# A minibinder against the nucleoside-triphosphatase THEP1

Target, THEP1 from Thermococcaceae: MALRIFVTGPAGVGKTTLVERVAREVDRWGYIVGGVITREVRRGGRRIGFKITALDTGEEGTLASLRGTSHLPGVPFGKYVVHVDEIERVAVPAIRRAIVEADLIVIDEIGPMEYTSNEFIRAVGEVLKSEKPLLAVVHRKFIDRFRPLGEVHTLSFENRNAEFGIILDRVMKELKGIRG

Starting binder, 94 residues: EEEEEEEEEELEELKEELREFINRLNRFEEARLRKGNRSEDDKEKLEELRKSMERLKAILEELSFESENAIIVAFRLGAYEYNLEELIEEVEEE

Co-folded model of the target and the binder:
């Protein structure tokens, strides 16, 4: 079975930082990393939305914006508008390309905003049916559905550096083809 | 054989009810933003939405799901349940 690592934990604990560090190290060793990363967009210290970045191409899209701050179409989601067309333009193709082209697929985040898109849900399912190693950040709302499918790593402020080392070691062993 | 067909019909009905729920939630969120803070009216409307979500969850729990469509519906329901939970917390903090 292909490696499946699911990272979860409180907001702001460093989940995105961890998966970015792993992706950089994997790339430095000459492996191809694909998929998508999500980052906050801030203006004057205030969070105004979220952007998604395709790891293979660097293409960016707007996952969500505060209501009234963007002309892009989308669906209401709390104080944000989620831009489903942007998810499907940037994130879904990045994930699908990664199934074909990448050595490691990174998905940050499998969460409620992303899951307003049926195509995003389908793309994650396609990854799970593939033989490609997956490193994903999974929102607490969904973690129980993913727990039986792989290894769950719950980050805290105290353990996040140790968890980076453990996760990186696991990923590198898989990519090098070392099996016990 | 009749159980499979009955479950597919229930799944299609659940999909339609979820779509209707999403539309109601979206209309609530849009109206709330236009009107500003109206916490008493909002609490009643949110309670009706919460009851609707509980009914949808109950239907989902009765279905045995392994199809792609069923998995998609389950995840979509979870996403909007999360949205509703966050909105309820916001209104109660007002």
């Amino acid at each position: 079975m292909a490696l499946r690592i699911f990272v979860t934990g409180p907001a702001g604990v460093g989940k995105t930082t961890l998966v970015e560090r792993v992706a950089r190290e994997v790339d430095r060793w000459g492996y191809i990393v694909g998929g998508v990363i999500t980052r906050e967009v801030r203006r004057g210290g205030r969070r105004i939305g979220f952007k998604i970045t395709a790891l293979d191409t660097g293409e960016e899209g707007t996952l969500a914006s505060l209501r009234g701050t963007s002309h892009l179409p989308g669906v209401p989601f709390g104080k944000y508008v989620v831009h489903v067309d942007e998810i499907e333009r940037v994130a879904v193709p990045a994930i699908r390309r990664a199934i074909v082209e990448a050595d490691l697929i990174v998905i940050d985040e499998i969460g409620p905003m992303e899951y307003t898109s049926n195509e995003f849900i389908r793309a994650v399912g396609e990854v799970l049916k593939s033989e490609k190693p997956l490193l994903a950040v999974v929102h607490r709302k969904f973690i129980d559905r993913f727990r039986p499918l792989g290894e769950v790593h719950t980050l805290s402020f105290e353990n996040r550096n140790a968890e980076f080392g453990i996760i990186l070691d696991r990923v590198m062993k898989e990519l090098k083809g070392i099996r016990g | 054989e009749e159980e499979e067909e009955e479950e597919e019909e229930e799944l299609e009905e659940l999909k339609e009810e979820l779509r209707e729920f999403i539309n109601r939630l979206n209309r609530f969120e849009e109206a709330r933003l236009r009107k500003g803070n109206r916490s008493e009216d909002d609490k009643e409307k949110l309670e009706e939405l919460r009851k609707s979500m509980e009914r949808l969850k109950a239907i989902l729990e009765e279905l045995s799901f392994e199809s792609e469509n069923a998995i998609i519906v389950a995840f979509r329901l979870g996403a909007y349940e999360y949205n509703l939970e966050e909105l309820i917390e916001e209104v109660e903090e007002e």

The target site combined a largely hydrophobic helical surface (Pro112, Tyr115, Ile121, Phe142) with a neighboring stretch from Val75 to Gly78. Arg67, Arg122, Lys141 and Arg145 added positive charge.

The binder's third helix laid Ile72, Phe75, Arg76, Ala79 and Tyr82 along this surface, while its Glu81 and Glu85 paired with target Lys141. From the first helix, Asn26, Glu29 and Leu33 reached the region around target Pro76 and Arg67. All structures and binding effects here were computed, not measured, and may be mistaken. Each variant was made from the best design so far, called the working design.

## 1. E85M and E86D

The E85M/E86D variant was predicted to bind less strongly than the starting design. Binder Glu85 lost its salt bridge to target Lys141, and neither new side chain found a steady partner. The bridge from binder Glu29 to target Arg67 also disappeared, so reduced charge pairing may explain the decline.

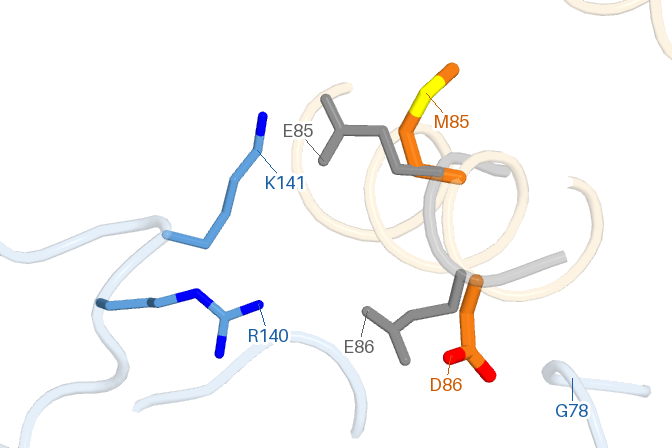
E85M and E86D, with old side chains gray, new ones orange, and target Gly78, Arg140 and Lys141 blue. The close-ups each come from a single predicted structure, whose polar contacts are dashed; a bond that most other predictions lack is treated as absent in the text.

## 2. E29Q and I72V

Versus the working design, E29Q with I72V was predicted to bind better. Binder Gln29 gave up the salt bridge to target Arg67, instead lying against target Pro76 and hydrogen-bonding to its backbone. An amide can donate a hydrogen bond, which a carboxylate cannot. The smaller Val72 still met target Ile121 and Arg122, and binder Glu90 took over the pairing with Arg67. Both substitutions were carried forward, their separate contributions unknown.

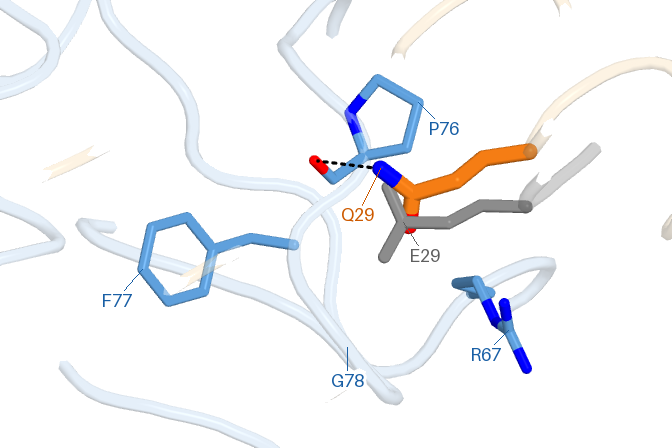
E29Q beside target Arg67, Pro76, Phe77 and Gly78.

## 3. E68I, A79V, Y82F and E90Q

The form carrying E68I, A79V, Y82F and E90Q was expected to grip the target far less tightly. It could not be placed reliably. Binder Glu68 and Glu90 had paired with target Lys129 and Arg67, and Ala79 had rested against target Pro112 and Tyr115. Lost charges or crowding by the branched valine were possible causes.

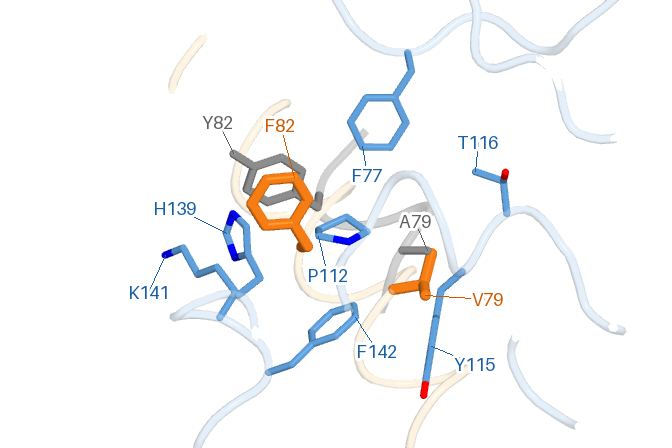
Y82F and A79V near target Phe77, Pro112, Tyr115 and His139.

## 4. L33Y and N83L

The L33Y/N83L variant was predicted to bind more strongly. Binder Tyr33, like the leucine before it, lay against target Arg67, whose guanidinium group may favor an aromatic ring. Binder Leu83 surrendered the asparagine's hydrogen bonds to the target backbone but offered a nonpolar surface to target Phe77. Binder Gln29 gained a backbone hydrogen bond with target Gly78, and binder Glu30 replaced Glu90 as the partner of Arg67. Both substitutions were kept.

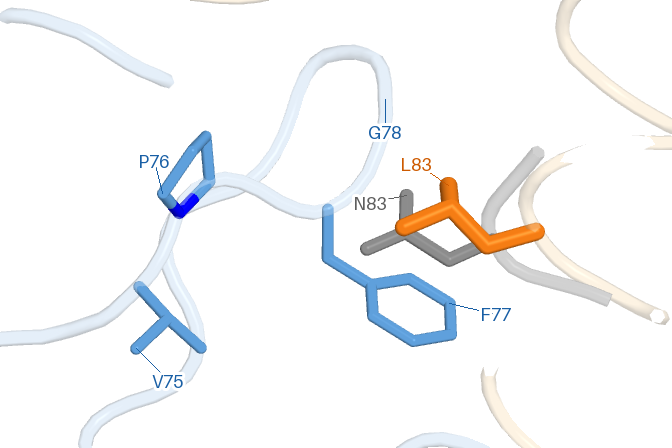
N83L beside target Val75, Pro76, Phe77 and Gly78.

## 5. F75S, A79G, Y80R and E81D

Against the working design, the combination of F75S, A79G, Y80R and E81D was computed to bind far worse. No dependable complex emerged. Binder Phe75 had covered target Tyr115, Ile121, Phe142, Arg145 and Phe146, while Tyr80 had touched target Thr116. Serine, glycine and arginine plausibly removed too much nonpolar contact without replacing it.

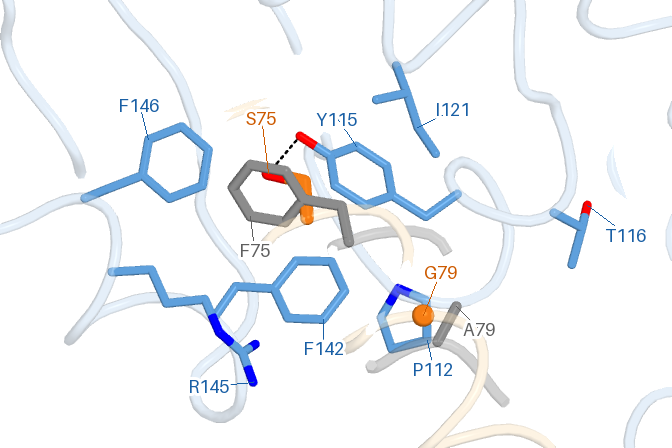
F75S and A79G among target Pro112, Tyr115, Ile121 and Phe142.

## 6. G78W and Y82R

The G78W/Y82R form was predicted to hold the target much less tightly. Binder Trp78 reached target Arg145, but Arg82 lost the tyrosine's contacts with target Phe77 and His139 and placed a positive charge beside Lys141. Binder Glu81 also parted from that lysine, and Phe75 from target Phe142. Both the missing ring and the added bulk may have disturbed the fit.

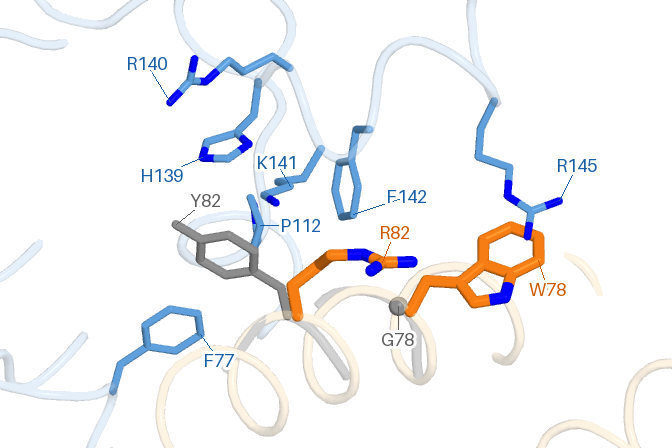
Y82R and G78W near target Phe77, His139, Lys141 and Arg145.

## 7. G78E and A79W

The G78E/A79W variant was expected to bind far less strongly. Its position on the target was uncertain, leaving only the old contacts as evidence. Binder Gly78 had grazed target Lys141 and Phe142, and the methyl group of Ala79 had met target Pro112 and Tyr115. A tryptophan may have been too large for that close approach.

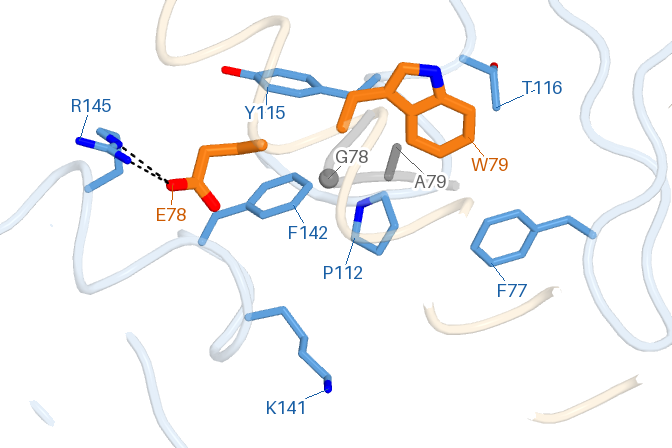
A79W and G78E near target Pro112, Tyr115, Lys141 and Phe142.

## 8. E68P and E85D

Compared with the working design, E68P with E85D was modelled to bind about equally well, and was not adopted. Binder Pro68 lost the salt bridges to target Arg122 and Lys129, and Asn69 lost its hydrogen bond to Arg122. The contacts did not explain why this cost so little. Binder Glu85 by then only brushed target Lys141, so shortening it forfeited little.

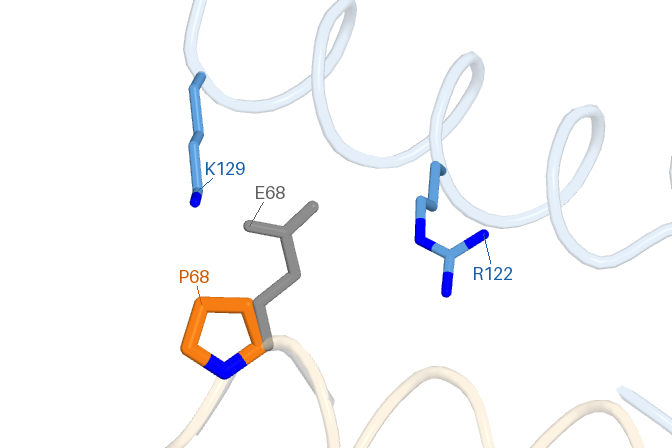
E68P beside target Arg122 and Lys129.

## 9. E81L and L83I

The E81L/L83I form was expected to grip far less tightly. Binder Ile83 still met target Phe77, whereas Leu81 lost both packing and charge pairing with target Lys141. Binder Phe75 also left target Phe142. These losses may have contributed, as may the lower helix propensity of isoleucine relative to leucine.

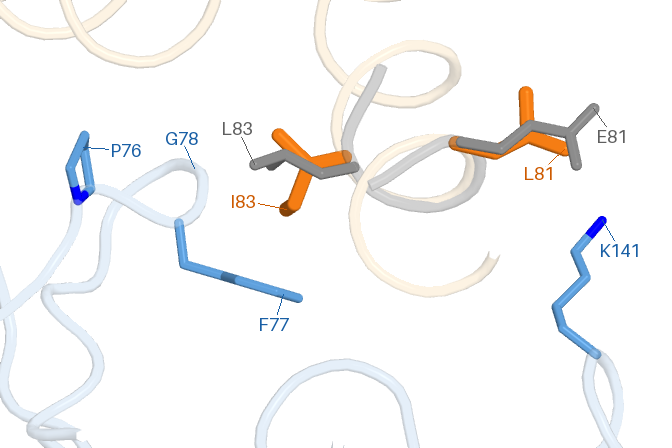
L83I and E81L with target Pro76, Phe77, Gly78 and Lys141.

## 10. N26V, G78V, Y80L and Y82E

The variant with N26V, G78V, Y80L and Y82E was computed to bind much less strongly. No trustworthy binding arrangement was found. The ring of binder Tyr82 had spanned target Phe77, Pro112, His139 and Lys141, a surface that glutamate would likely cover poorly. The binder's contacts with target Pro76 and Thr116 were also at stake, so the cause remained unresolved.

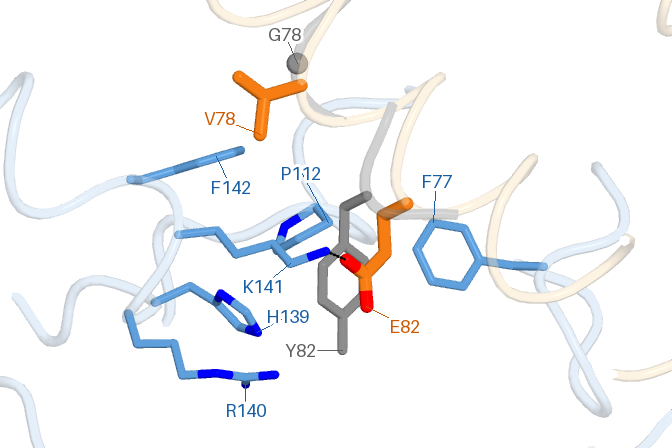
Y82E and G78V near target Phe77, Pro112, His139 and Lys141.

## 11. F65L and L87Q

Versus the working design, F65L with L87Q was predicted to bind about as well. Binder Phe65, in a loop, had only skimmed target Arg145, and leucine made no lasting contact. Binder position 87 stayed at the fringe of target Gly78 with either side chain. Both positions appeared peripheral, and neither substitution was retained.

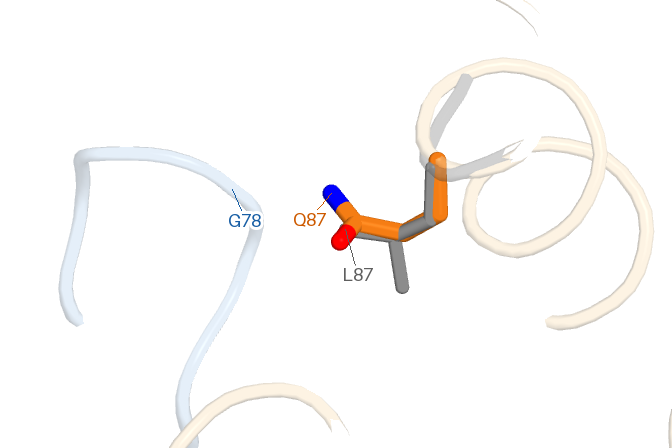
L87Q beside target Gly78.

## 12. E81K and Y82F

The E81K/Y82F form was computed to grip less tightly. Binder Phe82 preserved the tyrosine's packing partners, suggesting that the ring supplied those contacts. Binder Lys81, now alike in charge to target Lys141, lost touch with it, and Phe75 again left target Phe142. The charge reversal was the likelier cause, although it was not tested alone.

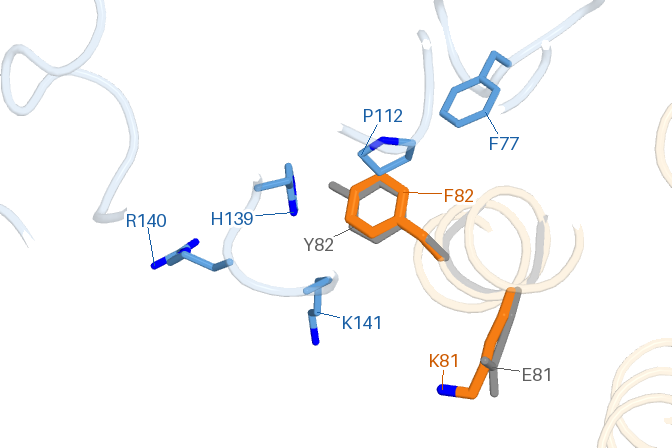
Y82F and E81K near target Phe77, Pro112, His139 and Lys141.

## 13. Q29D, Y33L, F75D and L83P

The variant with Q29D, Y33L, F75D and L83P was expected to bind far less strongly. Binder Asp29 and Asp75 formed salt bridges with target Arg67 and Arg145, but those made by binder Glu30 and Glu81 vanished. So did the hydrogen bonds from Gln29 to the target backbone, and Leu33 scarcely reached Arg67. A carboxylate against target Tyr115 and Ile121, and a proline within the binder's third helix, were plausible further costs.

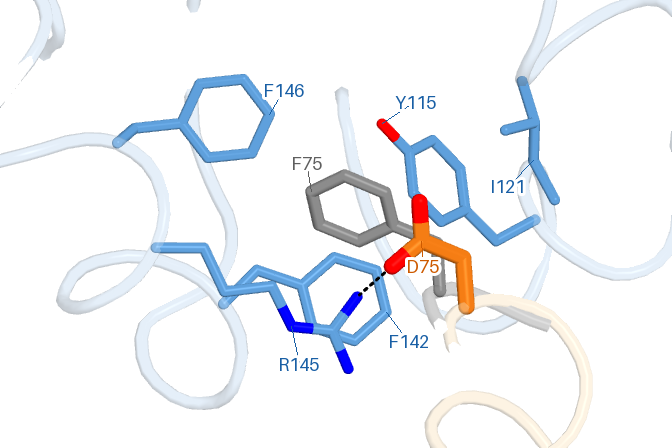
F75D among target Tyr115, Ile121, Phe142, Arg145 and Phe146.

## 14. A31E, N69D, F75G and G78M

Relative to the working design, the set A31E, N69D, F75G and G78M was predicted to bind better. Binder Gly75 lost nearly all the ring's contacts, but Met78, about a helical turn away, now lay against target Phe142 and Arg145. Its flexible side chain may have used some of the vacated space. Binder Asp69 turned a hydrogen bond with target Arg122 into a salt bridge, while Glu31 had no steady target partner. The gain came even though binder Glu81 parted from target Lys141. All four substitutions were carried forward, with no way to credit one alone.

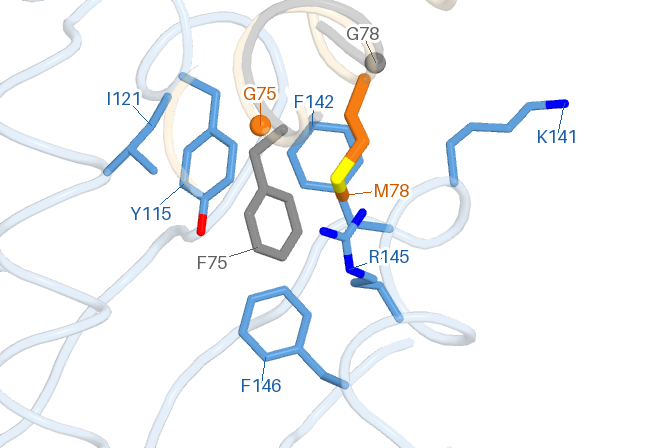
F75G and G78M among target Tyr115, Ile121, Phe142 and Arg145.

## 15. E68I and V72Q

The E68I/V72Q form was expected to hold the target less tightly. Binder Ile68 removed a negative charge near target Glu126, but the salt bridges from binder Glu68 and Asp69 to target Arg122 were both lost. Binder Gln72 hydrogen-bonded to the backbone of target Asn118 while leaving Arg122. The reduced contact with that arginine may have outweighed the gains.

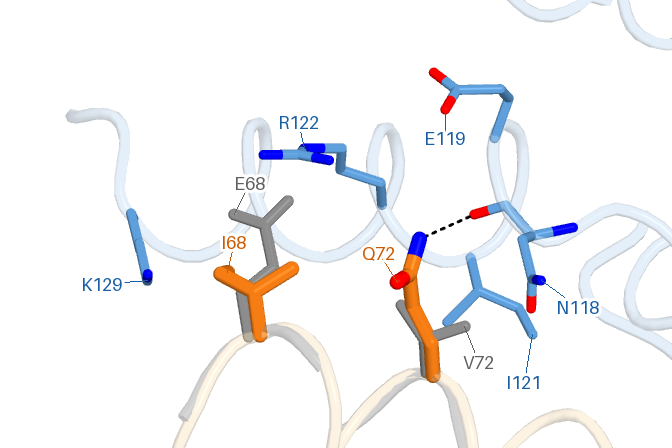
V72Q and E68I near target Asn118, Ile121, Arg122 and Lys129.

## 16. N26H, Y33F, R76M and A79Y

The variant with N26H, Y33F, R76M and A79Y was predicted to bind far less strongly. Binder Tyr79 extended to target Phe77 and Thr116, but the binder shifted. Its His26 and Phe33 made no steady contact, Gln29 lost hydrogen bonds to target Pro76 and Phe77, and Met76 lacked the arginine's hydrogen bond to target Asn118. The large ring at position 79 may have levered the first helix away.

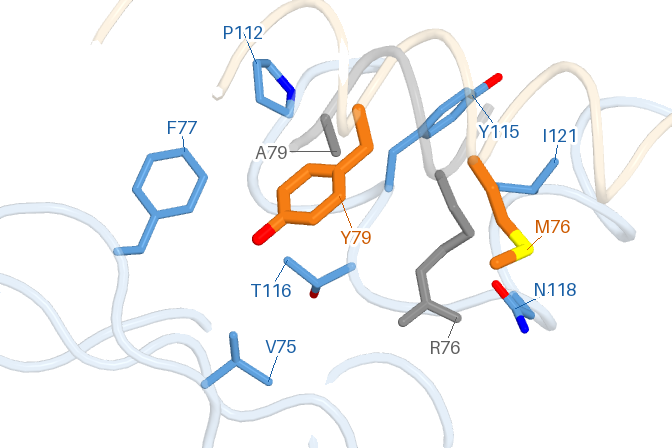
A79Y and R76M near target Phe77, Pro112, Tyr115 and Asn118.

## The resulting design and its site

Variant 14 was the best overall, carrying E29Q, A31E, L33Y, N69D, I72V, F75G, G78M and N83L. It was predicted to bind far better than the starting design, with a confidently modelled interface.

Final binder: EEEEEEEEEELEELKEELREFINRLNRFQEERYRKGNRSEDDKEKLEELRKSMERLKAILEELSFESEDAIVVAGRLMAYEYLLEELIEEVEEE

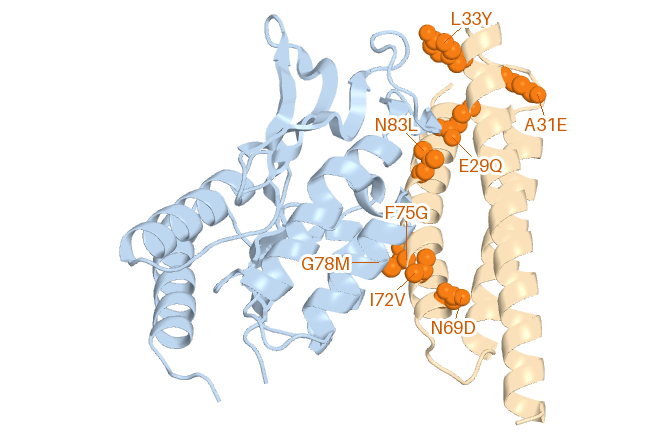
The final complex, with the target pale blue, the binder pale orange and side chains that differ from the start as orange spheres.

The predictions favored a nonpolar core on the binder's third helix: a small Ala79 against target Pro112 and Tyr115, an aromatic ring at 82 against target Phe77 and His139, leucine at 83 on Phe77, and valine at 72 on target Ile121. Target Phe142 and Arg145 were covered either by binder Phe75 or by Met78 together with Gly75.

Around this core they favored matched polar groups. Binder Gln29 bonded to the target backbone from Pro76 to Gly78, and Arg76 to target Asn118. Binder Glu30 and Tyr33 met target Arg67, and acids at 68 and 69 paired with target Arg122.

The predictions argued against replacing binder Ala79 or Glu81, putting a charge at 82, or removing the ring at 75 without nonpolar cover nearby. Because substitutions always came in groups, each preference is an inference. New salt bridges did not rescue variants that gave up core packing.